# Fitting a nanobody to HapK

A phenylalanine set among the glycines and alanines of a helix marks this site on HapK, a REDY-like protein from Pseudomonadota. Nearby lie a helical arginine, a strand glutamate and a polar loop.

Target sequence: MARQVLLLTYTPRSDVDLDAYHSWLREVDNPFFNGRPAVHRYVNYRVTGAVLGSERFTHFDLLEIEGSGGAGAVFGDPEIARFARDWVRLWGADPDPDSPDQSVNYHVLECEAVAWPVR

Starting nanobody: QVQLQESGGGLVAAGGSLRLSCAASGNTFTIYSMGWYRQAPGKERELVASIRSGGNTNYADSVKGRFTISRDNAKNTVYLAMASLKPEDTAVYYCAAFAPELDARGRPLPVFIQYWGQGTQVTVSS

Modelled complex:
């Protein structure tokens, strides 16, 4: 079975204290999501630079989904909705000027693996 | 934000069939999945069937083989074909859509919730 992954890309609001945000990711966000039954593995990343191209976001998360339920298996949990509201309030993302139909520069992409490592 | 309108409920004899429809309107581009829940008198609301925008379906065990969910993306409409109906299928059937909350300007937030229709009564007589 192809592993399902959520790719979450974003830039926190420009007025956010990044040290405080990163501490919150380590102490609150990462343990919370890794404790959910629908989450196989969840890692938070900070972009440190562009090797080629331009930086379109400063952060991304990879959330590997347990089983075959897709994004709904994760986001259908009411505690996750409450948690996401706290994220929007505390950290948020500025509006995305290149995507005027979005209120924040935050993307949630449902993905599946196309290729696996050969043994 | 997202509005849902059910139709197709009614009274039917045991063993009979019904087809429910649910049309979505408003900011429908953001809908991740649609589905049907039901609530019988004195019971909690339970999932009956759901379908993701990519086509994957999910059914409650009690309706597998008898009910079929389908979706017409061009019309933003989901259908529930119910066959071999039993008196225990008697309930109010609610359409649901899982989609982002919208801000005051109609833009999606990274917060996902269920939107609900008003419900349609299905009564199966013995």

Structures and binding changes alike are computed predictions, not measurements. Numbering runs sequentially along each chain, without an antibody scheme. Every swap is in the binder, and each variant is built on and compared with the template, the best design so far.

## Proline 110 to leucine

Problem: In CDR3, the binder's Pro110 nestles against HapK's Trp87, Val88, Val104 and Tyr106. Which way does this swap shift predicted affinity?

Solution: Downward, sharply, and no reliable complex emerges. Leucine is also hydrophobic, so proline's compact shape or backbone constraint probably matters.

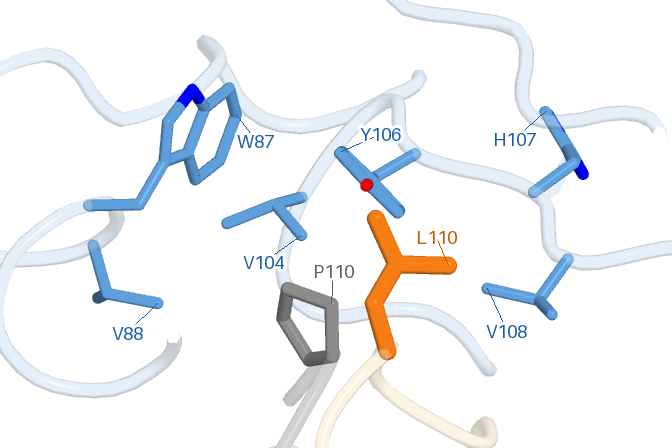
Proline 110 to leucine, overlaid on the template's pose near HapK's Trp87, Val88, Val104 and Tyr106, with the old side chain gray, the new orange and target residues blue. The close-ups each come from a single predicted structure, whose polar contacts are dashed; the text follows the consensus of the predictions, so the two can differ.

## Leucine 109 to phenylalanine, isoleucine 113 to leucine

Problem: These CDR3 residues only graze HapK's Ser103 and Arg85, respectively. What would you expect the swaps to do to binding?

Solution: Probably weaken it greatly; the model cannot place the binder with confidence. Such light contacts explain little, though either swap might reshape the loop.

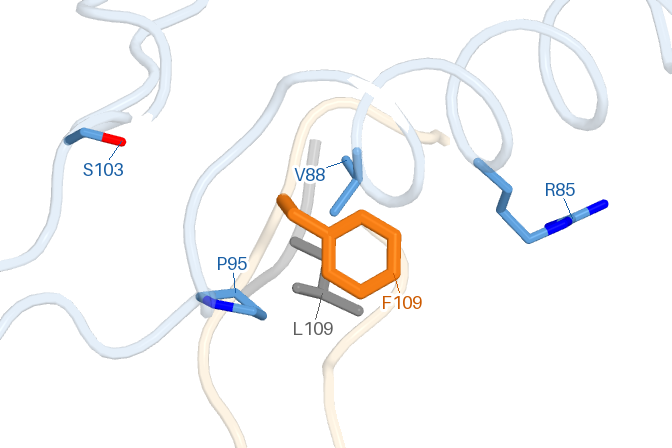
Leucine 109 to phenylalanine, near HapK's Arg85, Val88 and Ser103.

## Tyrosine 32 to arginine, arginine 52 to methionine, proline 110 to leucine

Problem: The binder's Tyr32, in CDR1, packs against and hydrogen-bonds to HapK's Ala71 and Glu110. Its Arg52, in CDR2, forms a salt bridge with that glutamate, and its Pro110 fills the hydrophobic patch. Does this variant bind better?

Solution: No, predicted binding is far worse, with no dependable pose. The proline swap does that alone, so the other two cannot be judged.

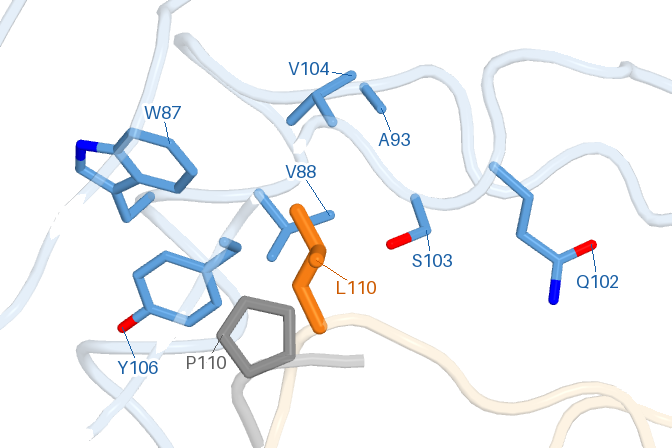
Proline 110 to leucine, near HapK's Trp87, Val88, Val104 and Tyr106.

## Arginine 52 to histidine, isoleucine 113 to valine

Problem: The binder's Arg52 pairs with HapK's Glu110, while its Ile113 brushes HapK's Arg85. Do these swaps hurt binding?

Solution: Yes, severely in the prediction, and the docking becomes uncertain. Shorter, mostly neutral histidine may replace the salt bridge poorly, but the valine could also contribute.

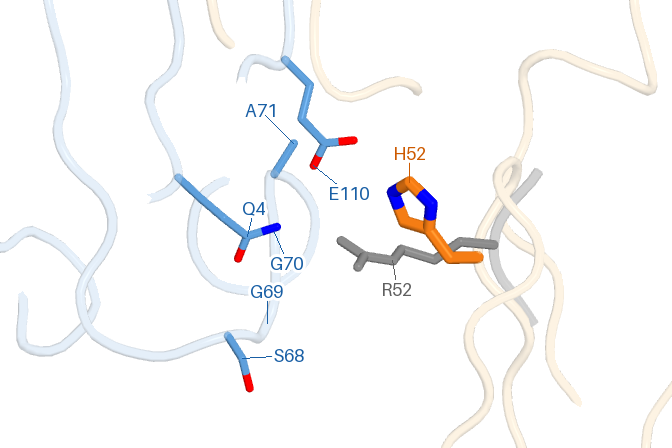
Arginine 52 to histidine, overlaid on the template's pose near HapK's Gln4, Ala71 and Glu110.

## Phenylalanine 98 to methionine

Problem: The binder's Phe98, in CDR3, rests on HapK's helical Phe75 and Gly76. Evaluate the swap: better binder, worse or equivalent?

Solution: A far better predicted binder, and the new template. Met98 keeps only the contact with HapK's Phe75, while the binder's Val111 gains HapK's Ala81. A slimmer, nonaromatic side chain may let the loop settle more comfortably against the helices.

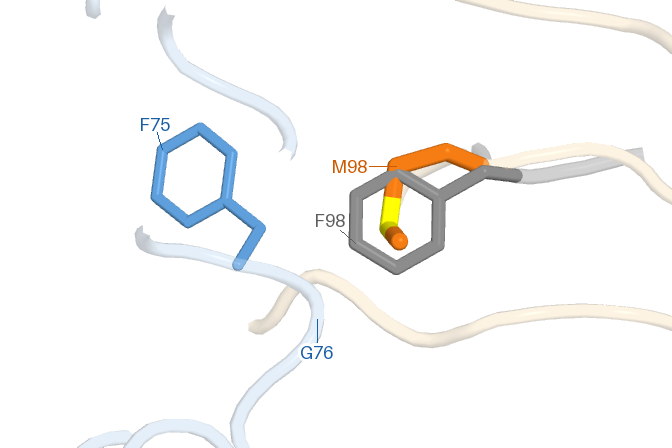
Phenylalanine 98 to methionine, beside HapK's Phe75 and Gly76.

## Serine 33 to glutamate, arginine 52 to asparagine, proline 108 to leucine

Problem: The binder's Ser33, in CDR1, has no lasting contact, and its Arg52 pairs with HapK's Glu110. Its Pro108, in CDR3, touches HapK's Gln102 and makes a backbone hydrogen bond to HapK's Ser103. Predict the direction of affinity.

Solution: Upward; affinity likely rises, and all three swaps enter the template. Glu33 hydrogen-bonds to the backbone of HapK's Ala71 and Gly72, despite the like charge of nearby Glu110, to which Asn52 now hydrogen-bonds. Leu108 keeps HapK's Gln102 and bonds backbone to backbone with HapK's Asp101 and Ser103, plausibly helped by an amide hydrogen that proline lacks.

The pose shifts: the binder's Asn58 gains HapK's Gln4 and Gly69, and its Met98 gains Ala71, while its Tyr32 loses Ala71 and its Pro110 loses Trp87. No single swap can claim the improvement.

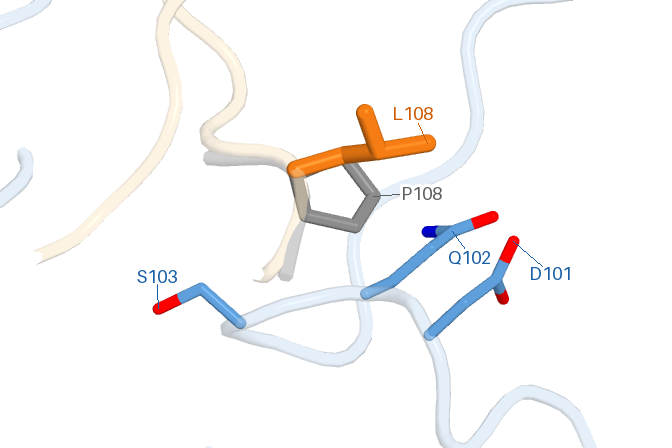
Proline 108 to leucine, beside HapK's Asp101, Gln102 and Ser103.

## Glutamate 33 to serine, serine 50 to aspartate, asparagine 58 to serine

Problem: The binder's Glu33 holds the backbone of HapK's Ala71 and Gly72. In CDR2, its Ser50 skims HapK's Gly70, and its Asn58 hydrogen-bonds to HapK's Gln4 and lies against Gly69. What should happen to binding strength?

Solution: It probably falls steeply. None of the new residues keeps a stable contact, and the binder's Asp103 and Leu109 lose HapK's Ser103, although its Pro110 regains Trp87. The serines may be too short, or the aspartate unwelcome.

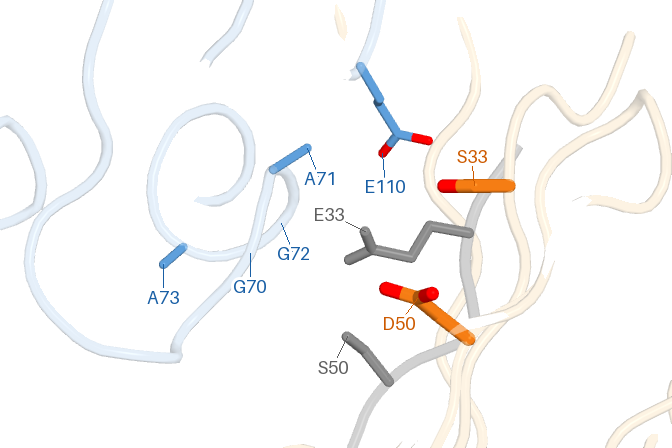
Glutamate 33 to serine and serine 50 to aspartate, near HapK's Gly70, Ala71, Gly72 and Glu110.

## Tyrosine 59 to arginine

Problem: The backbone of the binder's Tyr59, in CDR2, hydrogen-bonds to HapK's Ser68. Does arginine improve binding?

Solution: No, it is predicted to bind worse. Arg59 hardly reaches HapK's Ser68, and the binder's Glu33 loses its bond to Ala71, though its Leu47 picks up Gly69. The tyrosine ring may help position the backbone.

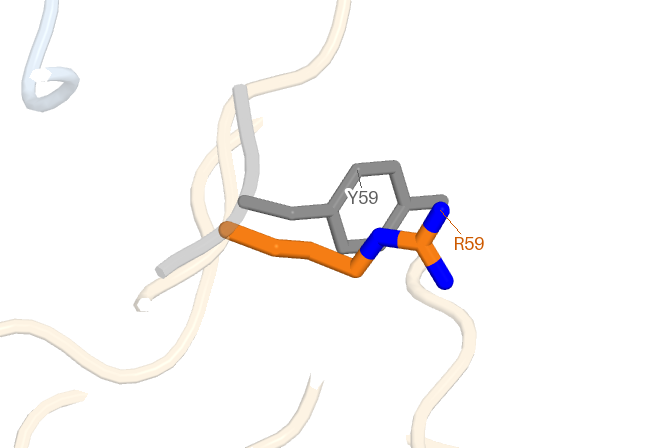
Tyrosine 59 to arginine, with no target residue close enough to draw.

## Asparagine 56 to glycine, glutamine 114 to methionine

Problem: The binder's Asn56, in CDR2, makes no regular contact, and its Gln114, in CDR3, leans on HapK's Gly76. Do the swaps hurt?

Solution: Yes, predicted binding weakens. Gly56 remains unengaged and Met114 keeps the same partner, but the binder's Glu33 and Asn58 lose HapK's Ala71 and Gly69, respectively. The swapped residues' own contacts offer no explanation.

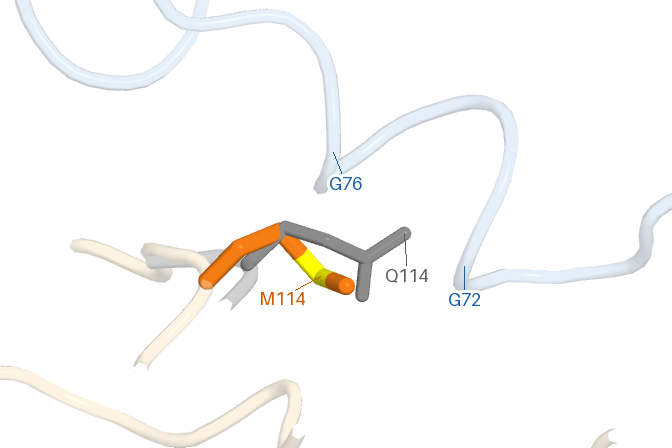
Glutamine 114 to methionine, near HapK's Gly72 and Gly76.

## Asparagine 58 to aspartate

Problem: The binder's Asn58 engages HapK's Gln4 and Gly69. Is this variant better, worse or equivalent?

Solution: A much worse predicted binder. Asp58 keeps the bond to HapK's Gln4 but leaves Gly69, which the binder's Leu47 now touches. The binder's Tyr32 and Glu33 lose hydrogen bonds to HapK's Glu110 and Ala71, respectively. With size nearly unchanged, extra negative charge near that target glutamate is a likely cause.

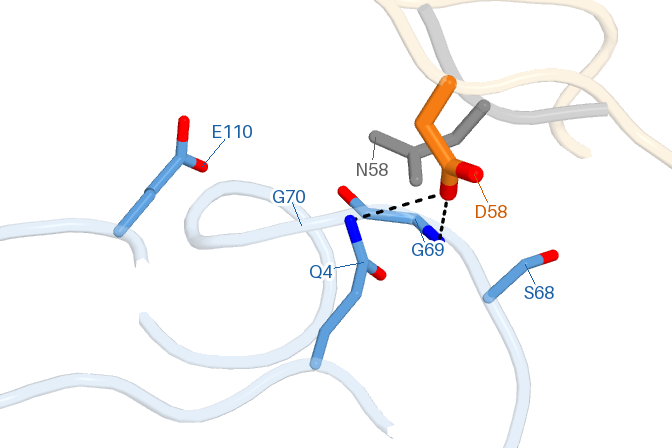
Asparagine 58 to aspartate, near HapK's Gln4, Gly69 and Glu110.

## Serine 53 to arginine

Problem: The binder's Ser53, in CDR2, has no consistent target partner. Which way does predicted affinity move?

Solution: Downward. Arg53 finds no partner either. The binder's Glu33 moves away from HapK's Glu110 but loses its bond to Ala71, and its Asn58 releases HapK's Gln4. The effect seems indirect.

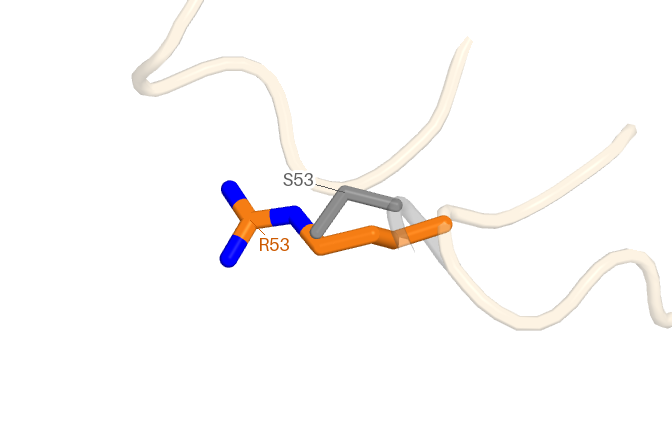
Serine 53 to arginine, with no target residue near enough to show.

## Valine 111 to proline

Problem: The binder's Val111, in CDR3, sits against HapK's helical Ala81, Ala84 and Arg85. What do you expect proline to do to binding?

Solution: Probably weaken it drastically; no convincing complex is modelled. A second consecutive proline may bend the loop away from a surface that valine fits.

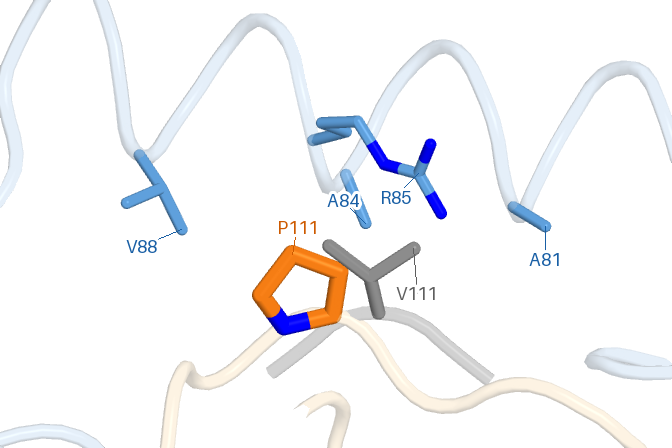
Valine 111 to proline, near HapK's Ala81, Ala84, Arg85 and Val88.

## Glutamate 101 to arginine

Problem: The binder's Glu101, in CDR3, forms a salt bridge with HapK's Arg85. Does the swap make binding better?

Solution: No, predicted binding is far worse, and the binder's placement is unresolved. Reversing the charge presumably turns attraction into repulsion.

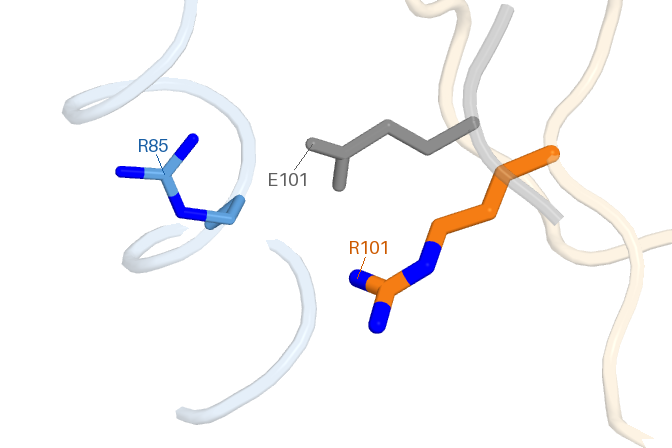
Glutamate 101 to arginine, with HapK's Arg85.

## Asparagine 58 to glycine, arginine 107 to tyrosine, proline 110 to valine

Problem: The binder's Asn58 meets HapK's Gln4 and Gly69. In CDR3, its Arg107 lies along HapK's Asp101, Gln102 and Ser103, and its Pro110 touches HapK's Val88, Val104 and Tyr106. Does binding suffer?

Solution: Yes, heavily by prediction, with no trustworthy pose. Three contact regions change together, so the cause stays open.

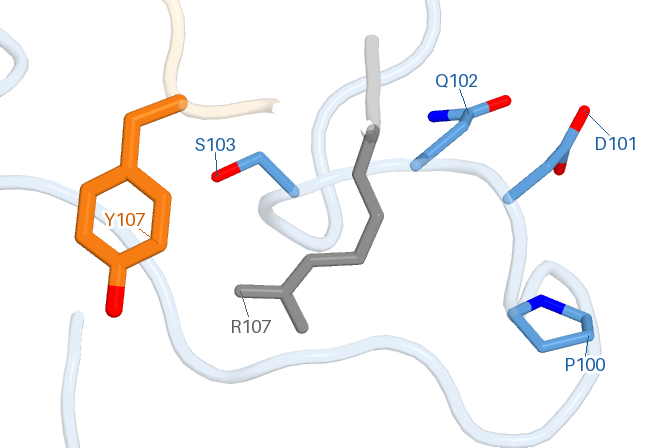
Arginine 107 to tyrosine, overlaid on the template's pose near HapK's Pro100, Asp101, Gln102 and Ser103.

## Glutamate 101 to aspartate, arginine 107 to histidine

Problem: The binder's Glu101 pairs with HapK's Arg85, and its Arg107 lines HapK's loop from Asp101 to Ser103. Better binder, worse or equivalent?

Solution: Far worse, as modelled. The aspartate keeps the salt bridge, but His107 has no firm contact and the binder's Glu33 loses HapK's Ala71. Histidine may lack the reach, or the shorter acid may pull CDR3 out of position.

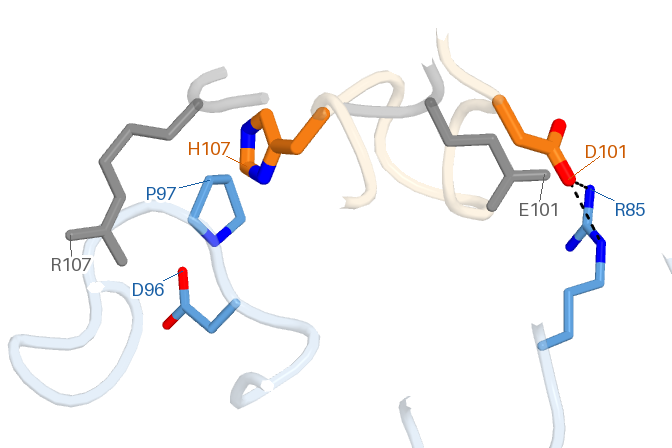
Arginine 107 to histidine and glutamate 101 to aspartate, with the old binder overlaid on the new pose near HapK's Arg85, Asp96 and Pro97.

## Asparagine 58 to tyrosine, glutamate 101 to leucine, aspartate 103 to glycine

Problem: The binder's Asn58, Glu101 and Asp103 make polar links to HapK's Gln4, Arg85 and Ser103, respectively. Predict the shift in affinity.

Solution: Downward; affinity likely plunges, and no clear binding mode remains. Leucine cannot form a salt bridge, glycine has no side chain and tyrosine may crowd its neighbours, but their effects are inseparable.

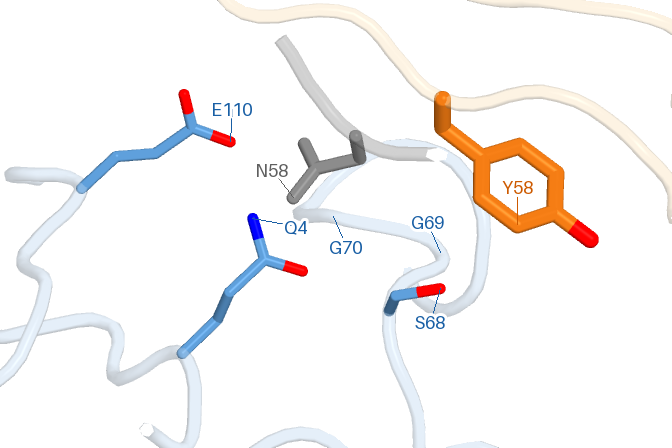
Asparagine 58 to tyrosine, near HapK's Gln4, Ser68 and Gly69.

## Serine 53 to arginine, methionine 98 to leucine

Problem: The binder's Ser53 is unengaged, while its Met98 touches HapK's Ala71 and Phe75. What effect on binding do you expect?

Solution: Probably stronger binding, and both swaps join the template. Arg53 still has no stable partner. Leu98 adds HapK's Gly72 to methionine's contacts, and the binder's Tyr32 again packs against Ala71. Because the arginine alone lowers predicted affinity, the gain points to leucine, whose compact branch may fit the helix more snugly.

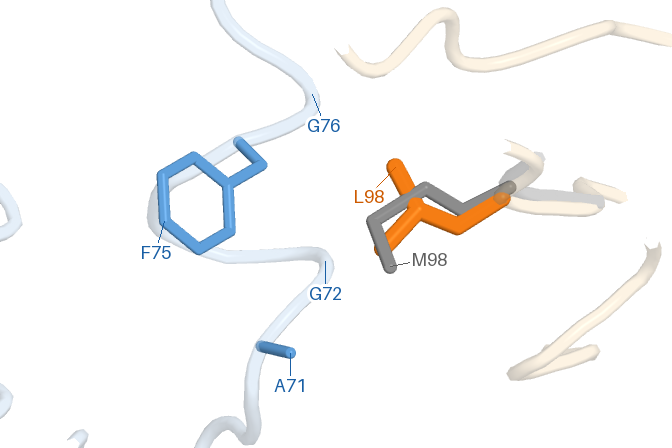
Methionine 98 to leucine, beside HapK's Ala71, Gly72, Phe75 and Gly76.

## Valine 111 to phenylalanine

Problem: The binder's Val111 covers HapK's Ala81, Ala84 and Arg85. Does phenylalanine bind better?

Solution: No, predicted binding is much worse. Phe111 keeps HapK's Ala84 and Arg85 but loses Ala81, and the binder's Glu33 lets go of HapK's Ala71 and Gly72. The ring is probably too bulky and tilts the binder.

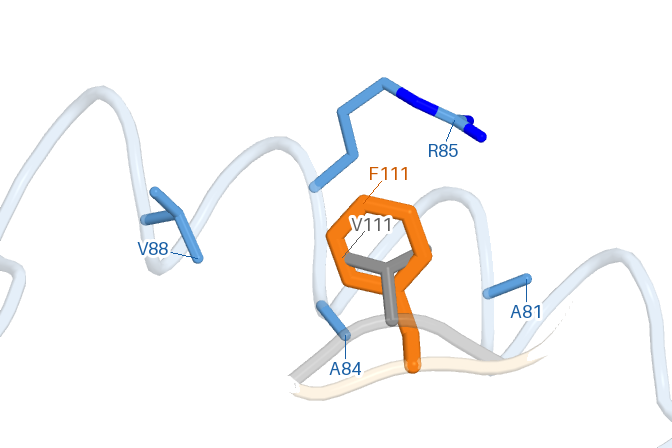
Valine 111 to phenylalanine, near HapK's Ala81, Ala84, Arg85 and Val88.

## What HapK wants from a binder

The best design carries Glu33, Asn52, Arg53, Leu98 and Leu108. It is predicted to bind far better than the starting nanobody, with a confidently modelled interface.

Its sequence: QVQLQESGGGLVAAGGSLRLSCAASGNTFTIYEMGWYRQAPGKERELVASINRGGNTNYADSVKGRFTISRDNAKNTVYLAMASLKPEDTAVYYCAALAPELDARGRLLPVFIQYWGQGTQVTVSS

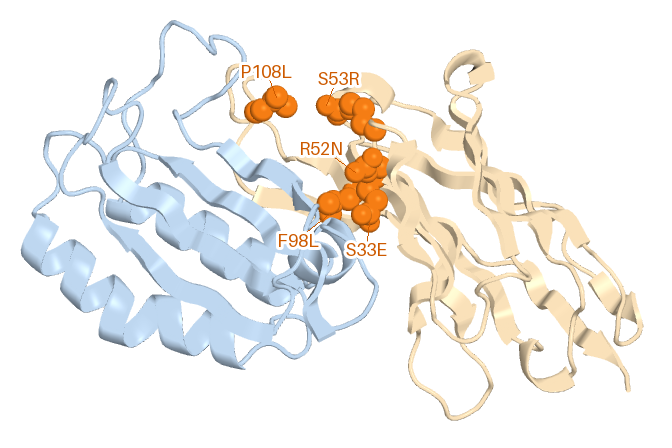
The final complex, with the target pale blue, the binder pale orange and side chains that differ from the start as orange spheres.

The predictions favor compact hydrophobic side chains in CDR3: leucine at 98 against HapK's Phe75, proline at 110 against HapK's Val88, Val104 and Tyr106, and valine at 111 against HapK's Ala81 and Ala84. They favor the binder's Glu101 opposite HapK's Arg85, and its neutral Asn58 beside HapK's Gln4.

Other choices have support only in combination. The binder's Glu33 bonds to the backbone of HapK's Ala71 and Gly72, its Tyr32 and Asn52 bond to HapK's Glu110, and its Arg107 and Leu108 line HapK's loop around Gln102. The binder's Arg53 has no demonstrated benefit.

In the binder, the predictions argue against aromatic bulk at 98 or 111, leucine at 110, proline at 111, negative charge at 58, and arginine at 59 or 101.